# Nanobody substitutions against a Leptospira antitoxin

The target is the antitoxin component of a Leptospira toxin-antitoxin system.

Target sequence: MSEEIYERFEFIQESIVIIQTRFEKIKFPDDLINSNDGITILDSIAMRIQAIGDNIKSVVKLDDKFLNKYPDTDWEKIMKMRDVISHHYEGLDHEIIFNICKNKIPELKQSVEFILKLRNGV

Starting nanobody, numbered sequentially along the chain: EVQLQASGGGLVQAGGSLRLSCAASRSDVIIYNMGWYRQAPGKQRELVASIGFKGGTSYPDSVKGRFAISRDNAENTVYLQMNSLKPEDTAVYYCNTITPDAEEFWGQGTQVTVSS

Predicted complex (target, then binder):
Amino acid sequence: MSEEIYERFEFIQESIVIIQTRFEKIKFPDDLINSNDGITILDSIAMRIQAIGDNIKSVVKLDDKFLNKYPDTDWEKIMKMRDVISHHYEGLDHEIIFNICKNKIPELKQSVEFILKLRNGV
Amino acid sequence: EVQLQASGGGLVQAGGSLRLSCAASRSDVIIYNMGWYRQAPGKQRELVASIGFKGGTSYPDSVKGRFAISRDNAENTVYLQMNSLKPEDTAVYYCNTITPDAEEFWGQGTQVTVSS
Repeated sequence: MSEEIYERFEFIQESIVIIQTRFEKIKFPDDLINSNDGITILDSIAMRIQAIGDNIKSVVKLDDKFLNKYPDTDWEKIMKMRDVISHHYEGLDHEIIFNICKNKIPELKQSVEFILKLRNGV
Repeated sequence: EVQLQASGGGLVQAGGSLRLSCAASRSDVIIYNMGWYRQAPGKQRELVASIGFKGGTSYPDSVKGRFAISRDNAENTVYLQMNSLKPEDTAVYYCNTITPDAEEFWGQGTQVTVSS
């Protein structure tokens, strides 16, 4: 198994930790746009979501069959999360970002932790 | 500790079907992720089907639509239904499981031979 693939998952795990830490302060979608602190959090989270998607694309480029071992995760949907963010900067949709943080990031966290356990179990 | 028994292989003509079974020796095994792999002579082992704890399945394009993985938790068994078989599917087929503790176990192989 490529060591580089596991390094990509380590970067994803770091991004997840940062997202969840920043999201702890956010209770409603409009919290991301109603203050300077909220906007800073939105920008930080958006950059980390983009980094997650980029790293998953890199895993696919390194081994296009690796993710097939983990079928409970919709990896194409996760890569598409970056597309929500990578368009013009005026197009950040704080409600979509809120939903990603609340509903998708916890699921991804579980998958990434499992994958990284396999590296240590081998 | 965990032993997997793969069976159901054999000789079949192109266009035919086979159903492989993979049974675990312990009733408490799991079952977190299970997969079927194949290895033809001179080639690397490749994943041909996987099924996750939540029931998700995945297949490479070379077998998608022809192979179907399923599991029977009561029998602690995973099945691979292989339809529309081609000579290129000839290989030794192996099952494996990955436990929640990230331990990987492999079964003995079963030979599948598809004649033209």

All structures and binding effects described here are computed predictions, and none has been measured.

## N33F and A102L

In the binder's CDR1, N33 hydrogen-bonds to the backbone of target K69, while A102 in CDR3 rests against target K117 and L118. Predicted binding strength for the N33F/A102L variant is lower than for the starting design. The variant has no reliable bound pose. Both side chains grow, so crowding is plausible, but their effects cannot be separated.

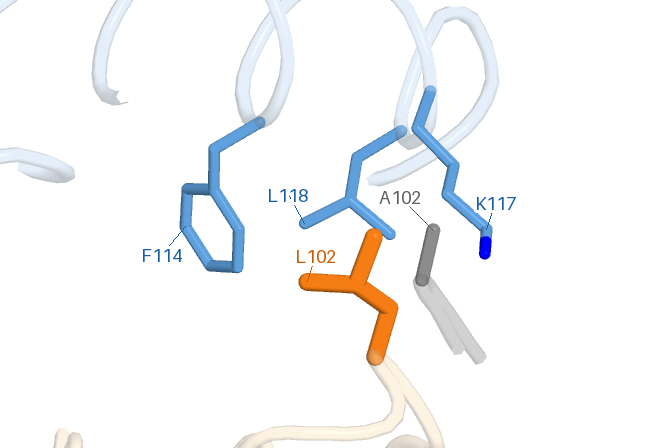
A102L with target F114, K117 and L118, showing the old side chain in gray, the new one in orange and target residues in blue. These views use one predicted model apiece and draw its polar contacts as dashes; some don't hold up in repeat predictions, and the text doesn't count them.

## G52S and F53L

In CDR2, binder G52 grazes target P71 and D72, and the backbone of binder F53 hydrogen-bonds to D72. When G52S and F53L are introduced, predicted binding is essentially unchanged. The nanobody sits differently, however, with S52 against target D93 and the L53 backbone bonded to that residue. The result therefore says little about the original site, and the starting design is kept.

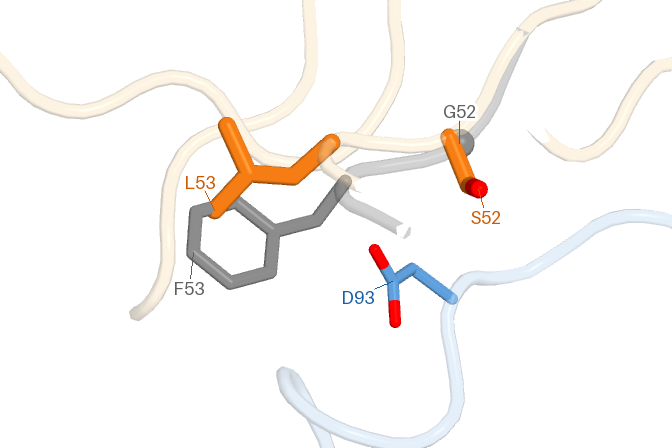
G52S and F53L with target D93, the old binder laid onto the new pose.

## S50K and K54R

Binder S50 hydrogen-bonds to the backbone of target N68 and touches target P71. Binder K54 lies against target D72 and bonds to it through its own backbone. For the S50K/K54R variant, we'd expect weaker binding than for the starting design. Its placement is uncertain. A long lysine may fit poorly in the serine's space, though either substitution could be responsible.

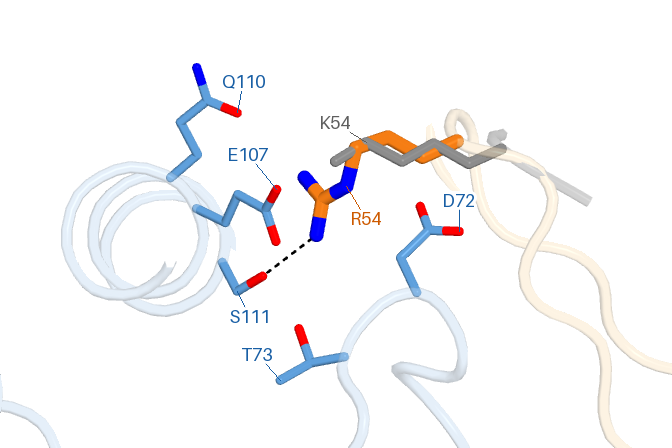
K54R with target D72, T73, E107, Q110 and S111.

## G56L and I98M

The backbone of binder G56 hydrogen-bonds to target D72, and I98 in CDR3 sits on the hydrophobic target residues F114 and L118. Here's the takeaway for G56L with I98M: predicted binding holds steady. M98 touches the same hydrophobic pair and L56 leans on D72, but the bonds from binder positions 55 and 56 to D72 disappear. New packing may offset the lost bonds. Neither substitution is carried forward.

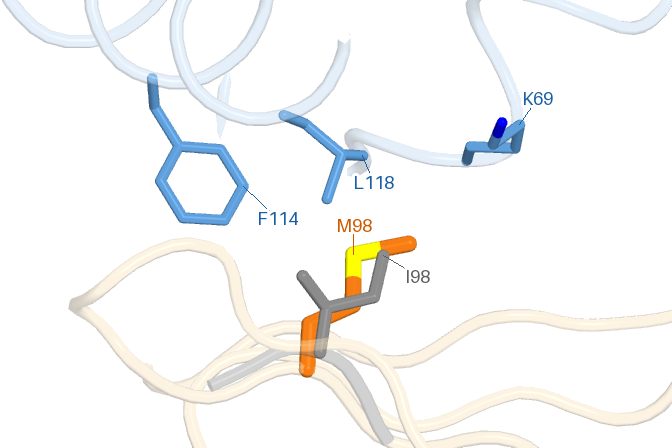
I98M with target K69, F114 and L118.

## K54R and S58N

This variant replaces binder K54, beside target D72, and binder S58, which hydrogen-bonds to target N68 and lies against N68 and P71. Its computed binding strength is lower than that of the starting design, still the best so far. No dependable pose emerges, so the contacts cannot show which substitution matters.

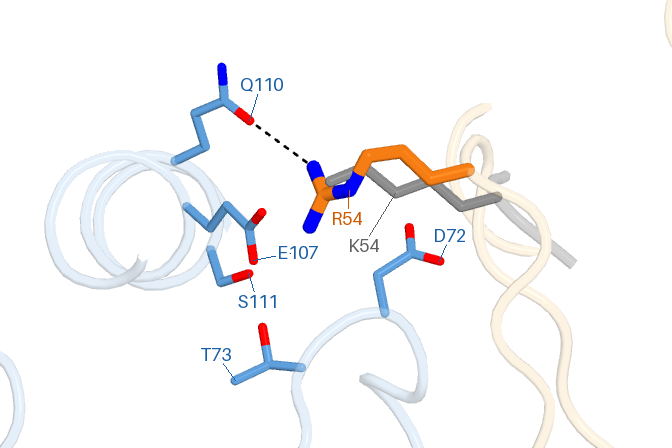
K54R with target D72, T73, E107, Q110 and S111.

## K54R

Here the only change is to binder K54, with its packing and backbone bond to target D72. When K54R is introduced alone, modelled binding is weakened, and the bound arrangement is unclear. Arginine keeps the positive charge, so charge alone is apparently not enough. This substitution may also contribute to the losses in both earlier variants that contain it.

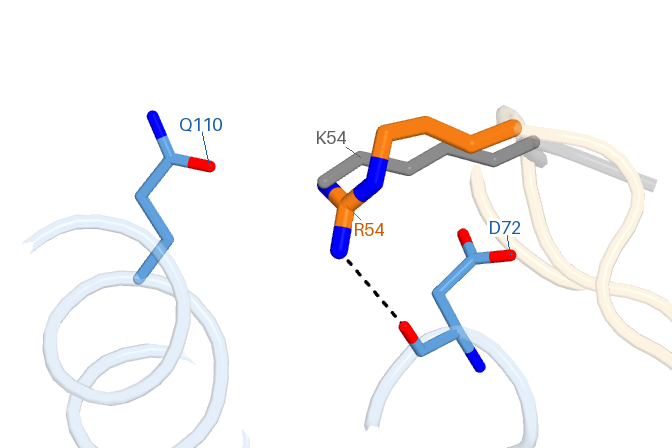
K54R with target D72 and Q110.

## K54L

The same binder lysine, next to the acidic target D72, now becomes an uncharged, branched leucine. For K54L, we'd expect weaker binding than for the best design so far. Again the pose is unresolved. Together with the arginine result, this suggests that the position suits lysine's combination of a slender, flexible chain and a charged tip.

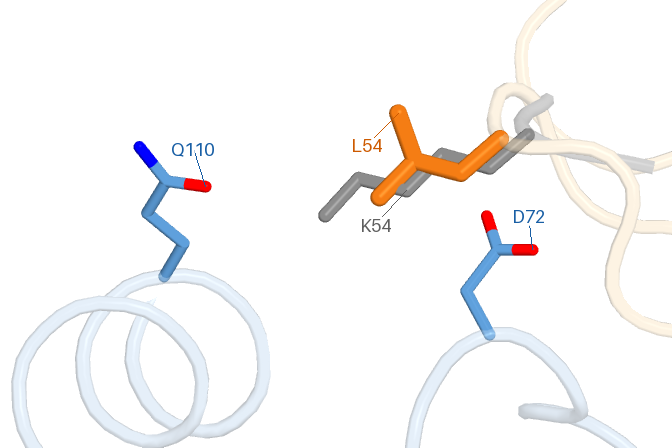
K54L with target D72 and Q110.

## A102S

Binder A102, which touches target K117 and L118, gains a hydroxyl group. The takeaway for A102S is that predicted binding holds steady. A small polar side chain may be tolerated here, but without a trustworthy pose it is unclear whether the contacts survive. Alanine stays.

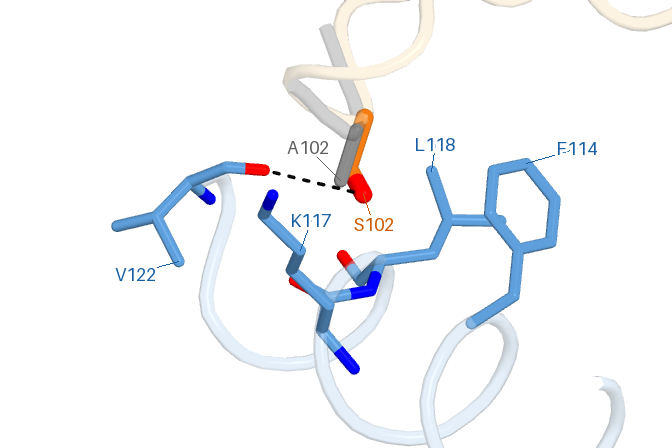
A102S with target F114, K117, L118 and V122.

## D101S

D101 lies in the binder's CDR3 and makes no consistent contact with the target. Predicted binding strength for the D101S variant is higher than for the best design so far. S101 has no steady partner either, so contacts do not explain the gain. Removing a negative charge might alter the loop's shape or electrostatics. D101S is carried forward.

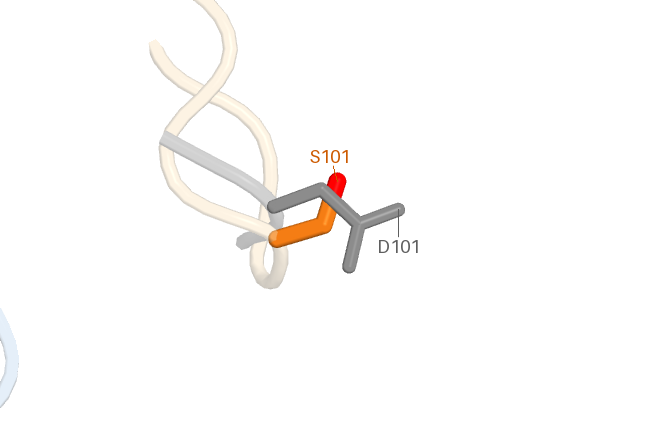
D101S, with no target residue near enough to be drawn.

## S50T

Binder S50 bonds to the backbone of target N68 and sits against target P71. When S50T is introduced into the D101S design, predicted binding is weakened, and no clear pose is found. Threonine keeps the hydroxyl but adds a methyl branch, which suggests that there is little spare room or that the hydrogen bond needs a precise geometry.

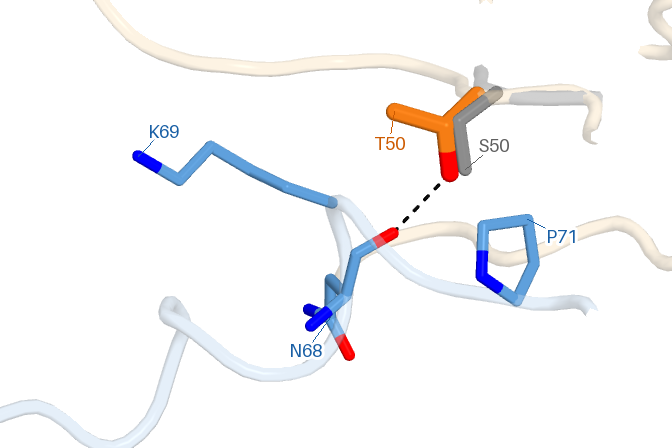
S50T with target N68, K69 and P71.

## S50G and F53M

This variant removes the binder S50 side chain from beside target N68 and P71. It also replaces binder F53, whose backbone bonds to target D72. For S50G/F53M, we'd expect weaker binding than for the best design so far. The complex cannot be modelled with confidence. Losing the serine hydroxyl is a plausible cause, although F53M may contribute.

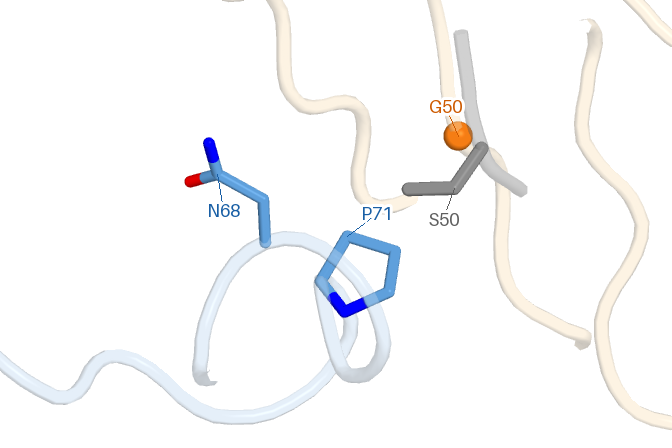
S50G with target N68 and P71.

## Y32V and P100R

Binder Y32 in CDR1 lies against target F114, which binder P100 in CDR3 only brushes. Here's the takeaway for Y32V with P100R: predicted binding improves.

V32 keeps the contact with F114, and R100 remains at its fringe. Elsewhere, binder A102 now reaches F114, and binder E104 forms a salt bridge with target K69 as the framework residue L47 loses touch with that lysine. Replacing a rigid proline or a bulky tyrosine may let CDR3 settle differently, but neither is tested alone. Both join D101S in the best design so far.

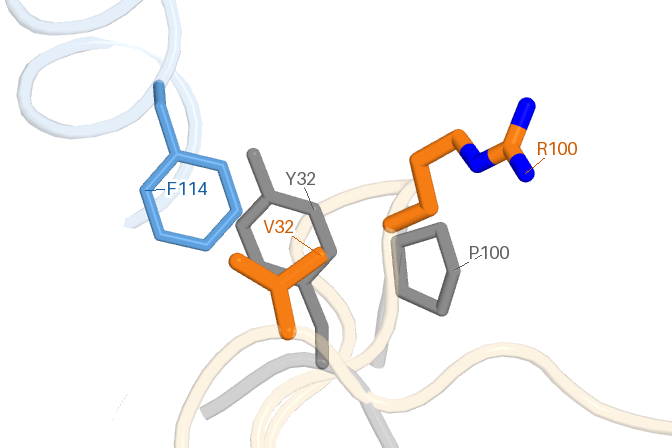
Y32V and P100R with target F114.

## N33S and T99R

Binder N33 hydrogen-bonds to the backbone of target K69, and binder T99 makes glancing contact with target F114. Predicted binding strength for the N33S/T99R variant is far lower than for the best design so far. There is no reliable pose to inspect. Serine may be too short to fill the asparagine's place, or arginine may bring unwelcome bulk and charge near F114.

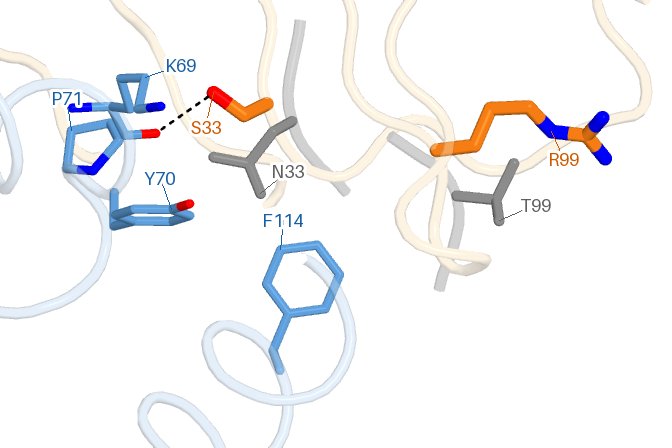
N33S and T99R with target K69, Y70, P71 and F114.

## K54N and S58N

Binder K54 touches target D72 and bonds to it through the backbone, while binder S58 touches and hydrogen-bonds to target N68. When both become asparagine, modelled binding is weakened. The new residues keep the same kinds of contact with the same partners, so the contacts leave the loss unexplained. Removing lysine's charge near D72 is one possibility, but S58N is never tested alone.

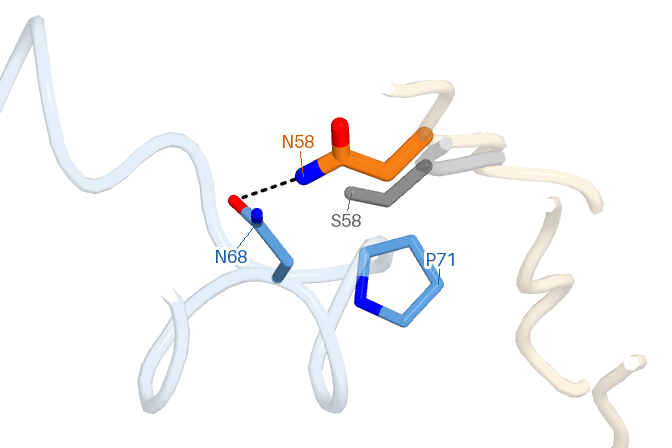
S58N with target N68 and P71.

## N33I and F53L

Binder N33 bonds to the target K69 backbone, and the binder F53 backbone bonds to target D72. For the N33I/F53L variant, we'd expect much stronger binding than for the best design so far.

I33 gives up the hydrogen bond and nestles against target Y70 and F114, while L53 preserves the backbone bond. Covering these aromatic rings with a compact hydrophobic side chain could be worth more than the lost polar contact. The phenylalanine tried earlier at position 33 may be too large for this, and the serine too small and polar. That remains an inference, since position 33 is never changed alone. Both substitutions are carried forward.

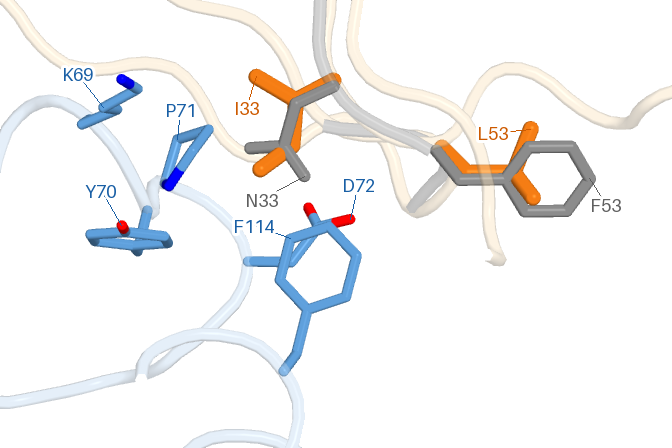
N33I and F53L with target K69, Y70, P71, D72 and F114.

## Y59K and I98P

Binder Y59 only skims target N68, whereas binder I98 sits against target F114 and L118. The takeaway for Y59K with I98P is that predicted binding deteriorates sharply. The variant finds no convincing pose. Proline restricts the backbone and lacks an amide hydrogen, so it may distort CDR3 and its hydrophobic contact, though Y59K could also do harm.

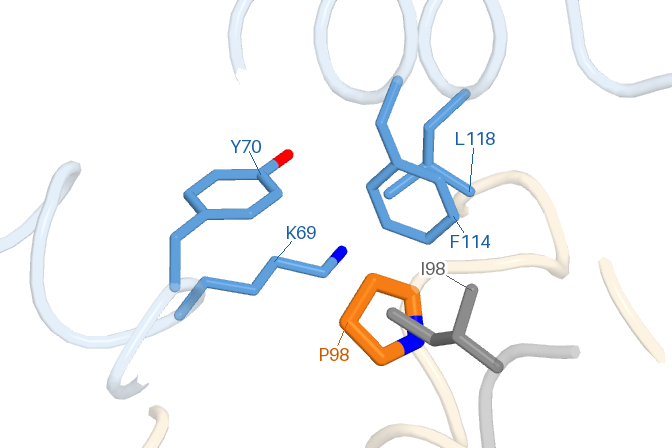
I98P with target K69, Y70, F114 and L118, the variant laid onto the earlier design's pose.

## L53M

Binder L53 engages target D72 through a backbone hydrogen bond. Computed binding strength for the L53M variant is about level with the best design so far. M53 makes the same bond, which probably explains why a similarly sized hydrophobic side chain is tolerated. Leucine is retained.

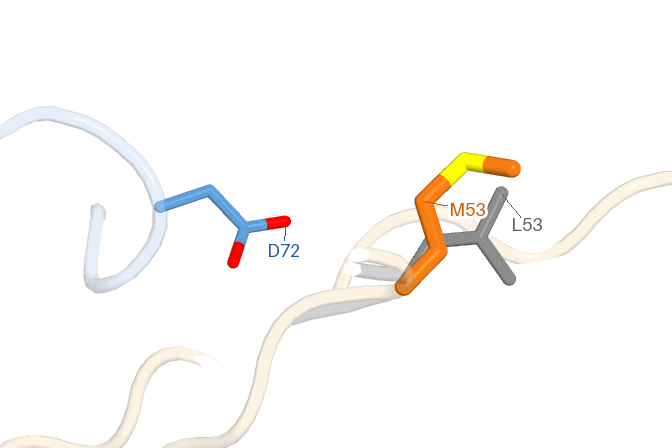
L53M with target D72.

## S50F

Binder S50 still bonds to the backbone of target N68 and touches target P71. When S50F is introduced into the best design so far, predicted binding is greatly weakened. F50 loses both interactions and lies against target K69 instead, while binder S58 shifts its hydrogen bond from the N68 side chain to its backbone. The large ring cannot replace the hydroxyl's bond and probably disturbs the local fit, so serine stays.

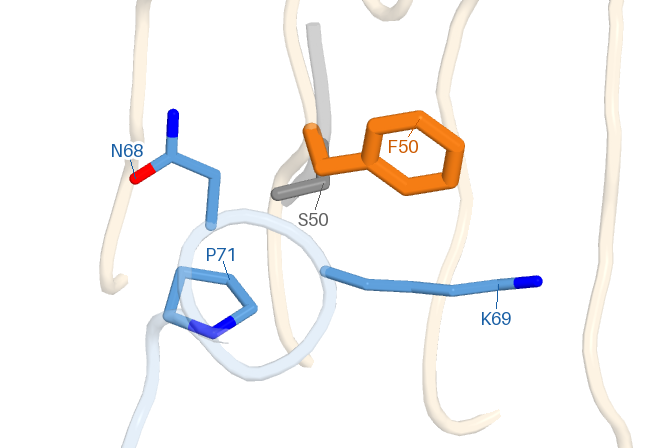
S50F with target N68, K69 and P71.

## Final design: Y32V, N33I, F53L, P100R and D101S

The best design overall carries these five substitutions. It has a confidently modelled interface and is predicted to bind far more strongly than the starting nanobody.

Final sequence: EVQLQASGGGLVQAGGSLRLSCAASRSDVIIVIMGWYRQAPGKQRELVASIGLKGGTSYPDSVKGRFAISRDNAENTVYLQMNSLKPEDTAVYYCNTITRSAEEFWGQGTQVTVSS

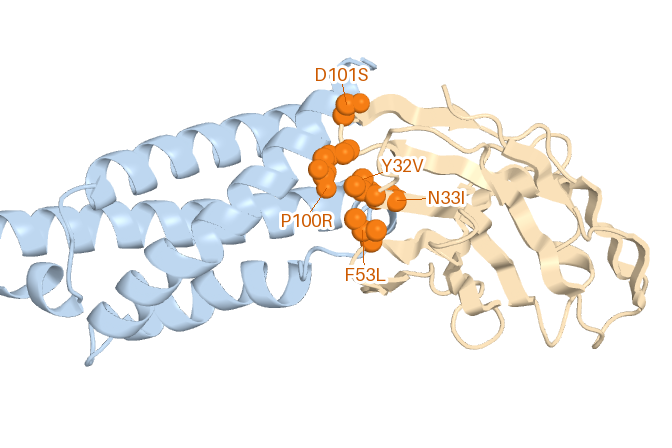
The whole final complex, with the target in pale blue, the binder in pale orange and the side chains that differ from the start as orange spheres.

## What this target wants from a binder

The predictions favor compact hydrophobic side chains around target Y70, F114 and L118. Binder V32, I33, I98 and A102 converge on F114, with I33 also reaching Y70, and I98 and A102 reaching L118. Nearby, the acidic binder E104 pairs with target K69, and framework L47 lies against target N68 and K69 in the final model.

Along target N68, P71 and D72, the predictions favor preserving the hydrogen bonds from CDR2. That means serine at binder position 50, where every variant with a replacement fares worse, and lysine at 54, where even arginine falls short. Serine is also the safer choice at 58, although the evidence comes only from paired substitutions. Binder positions 53, 54 and 56 hold D72 through their backbones, and 53 accepts either leucine or methionine.

The predictions argue against added bulk at binder position 50 and, less directly, against proline at 98 and phenylalanine or serine at 33. They also favor serine over aspartate at 101, showing that a loop residue can matter without a steady contact to the target.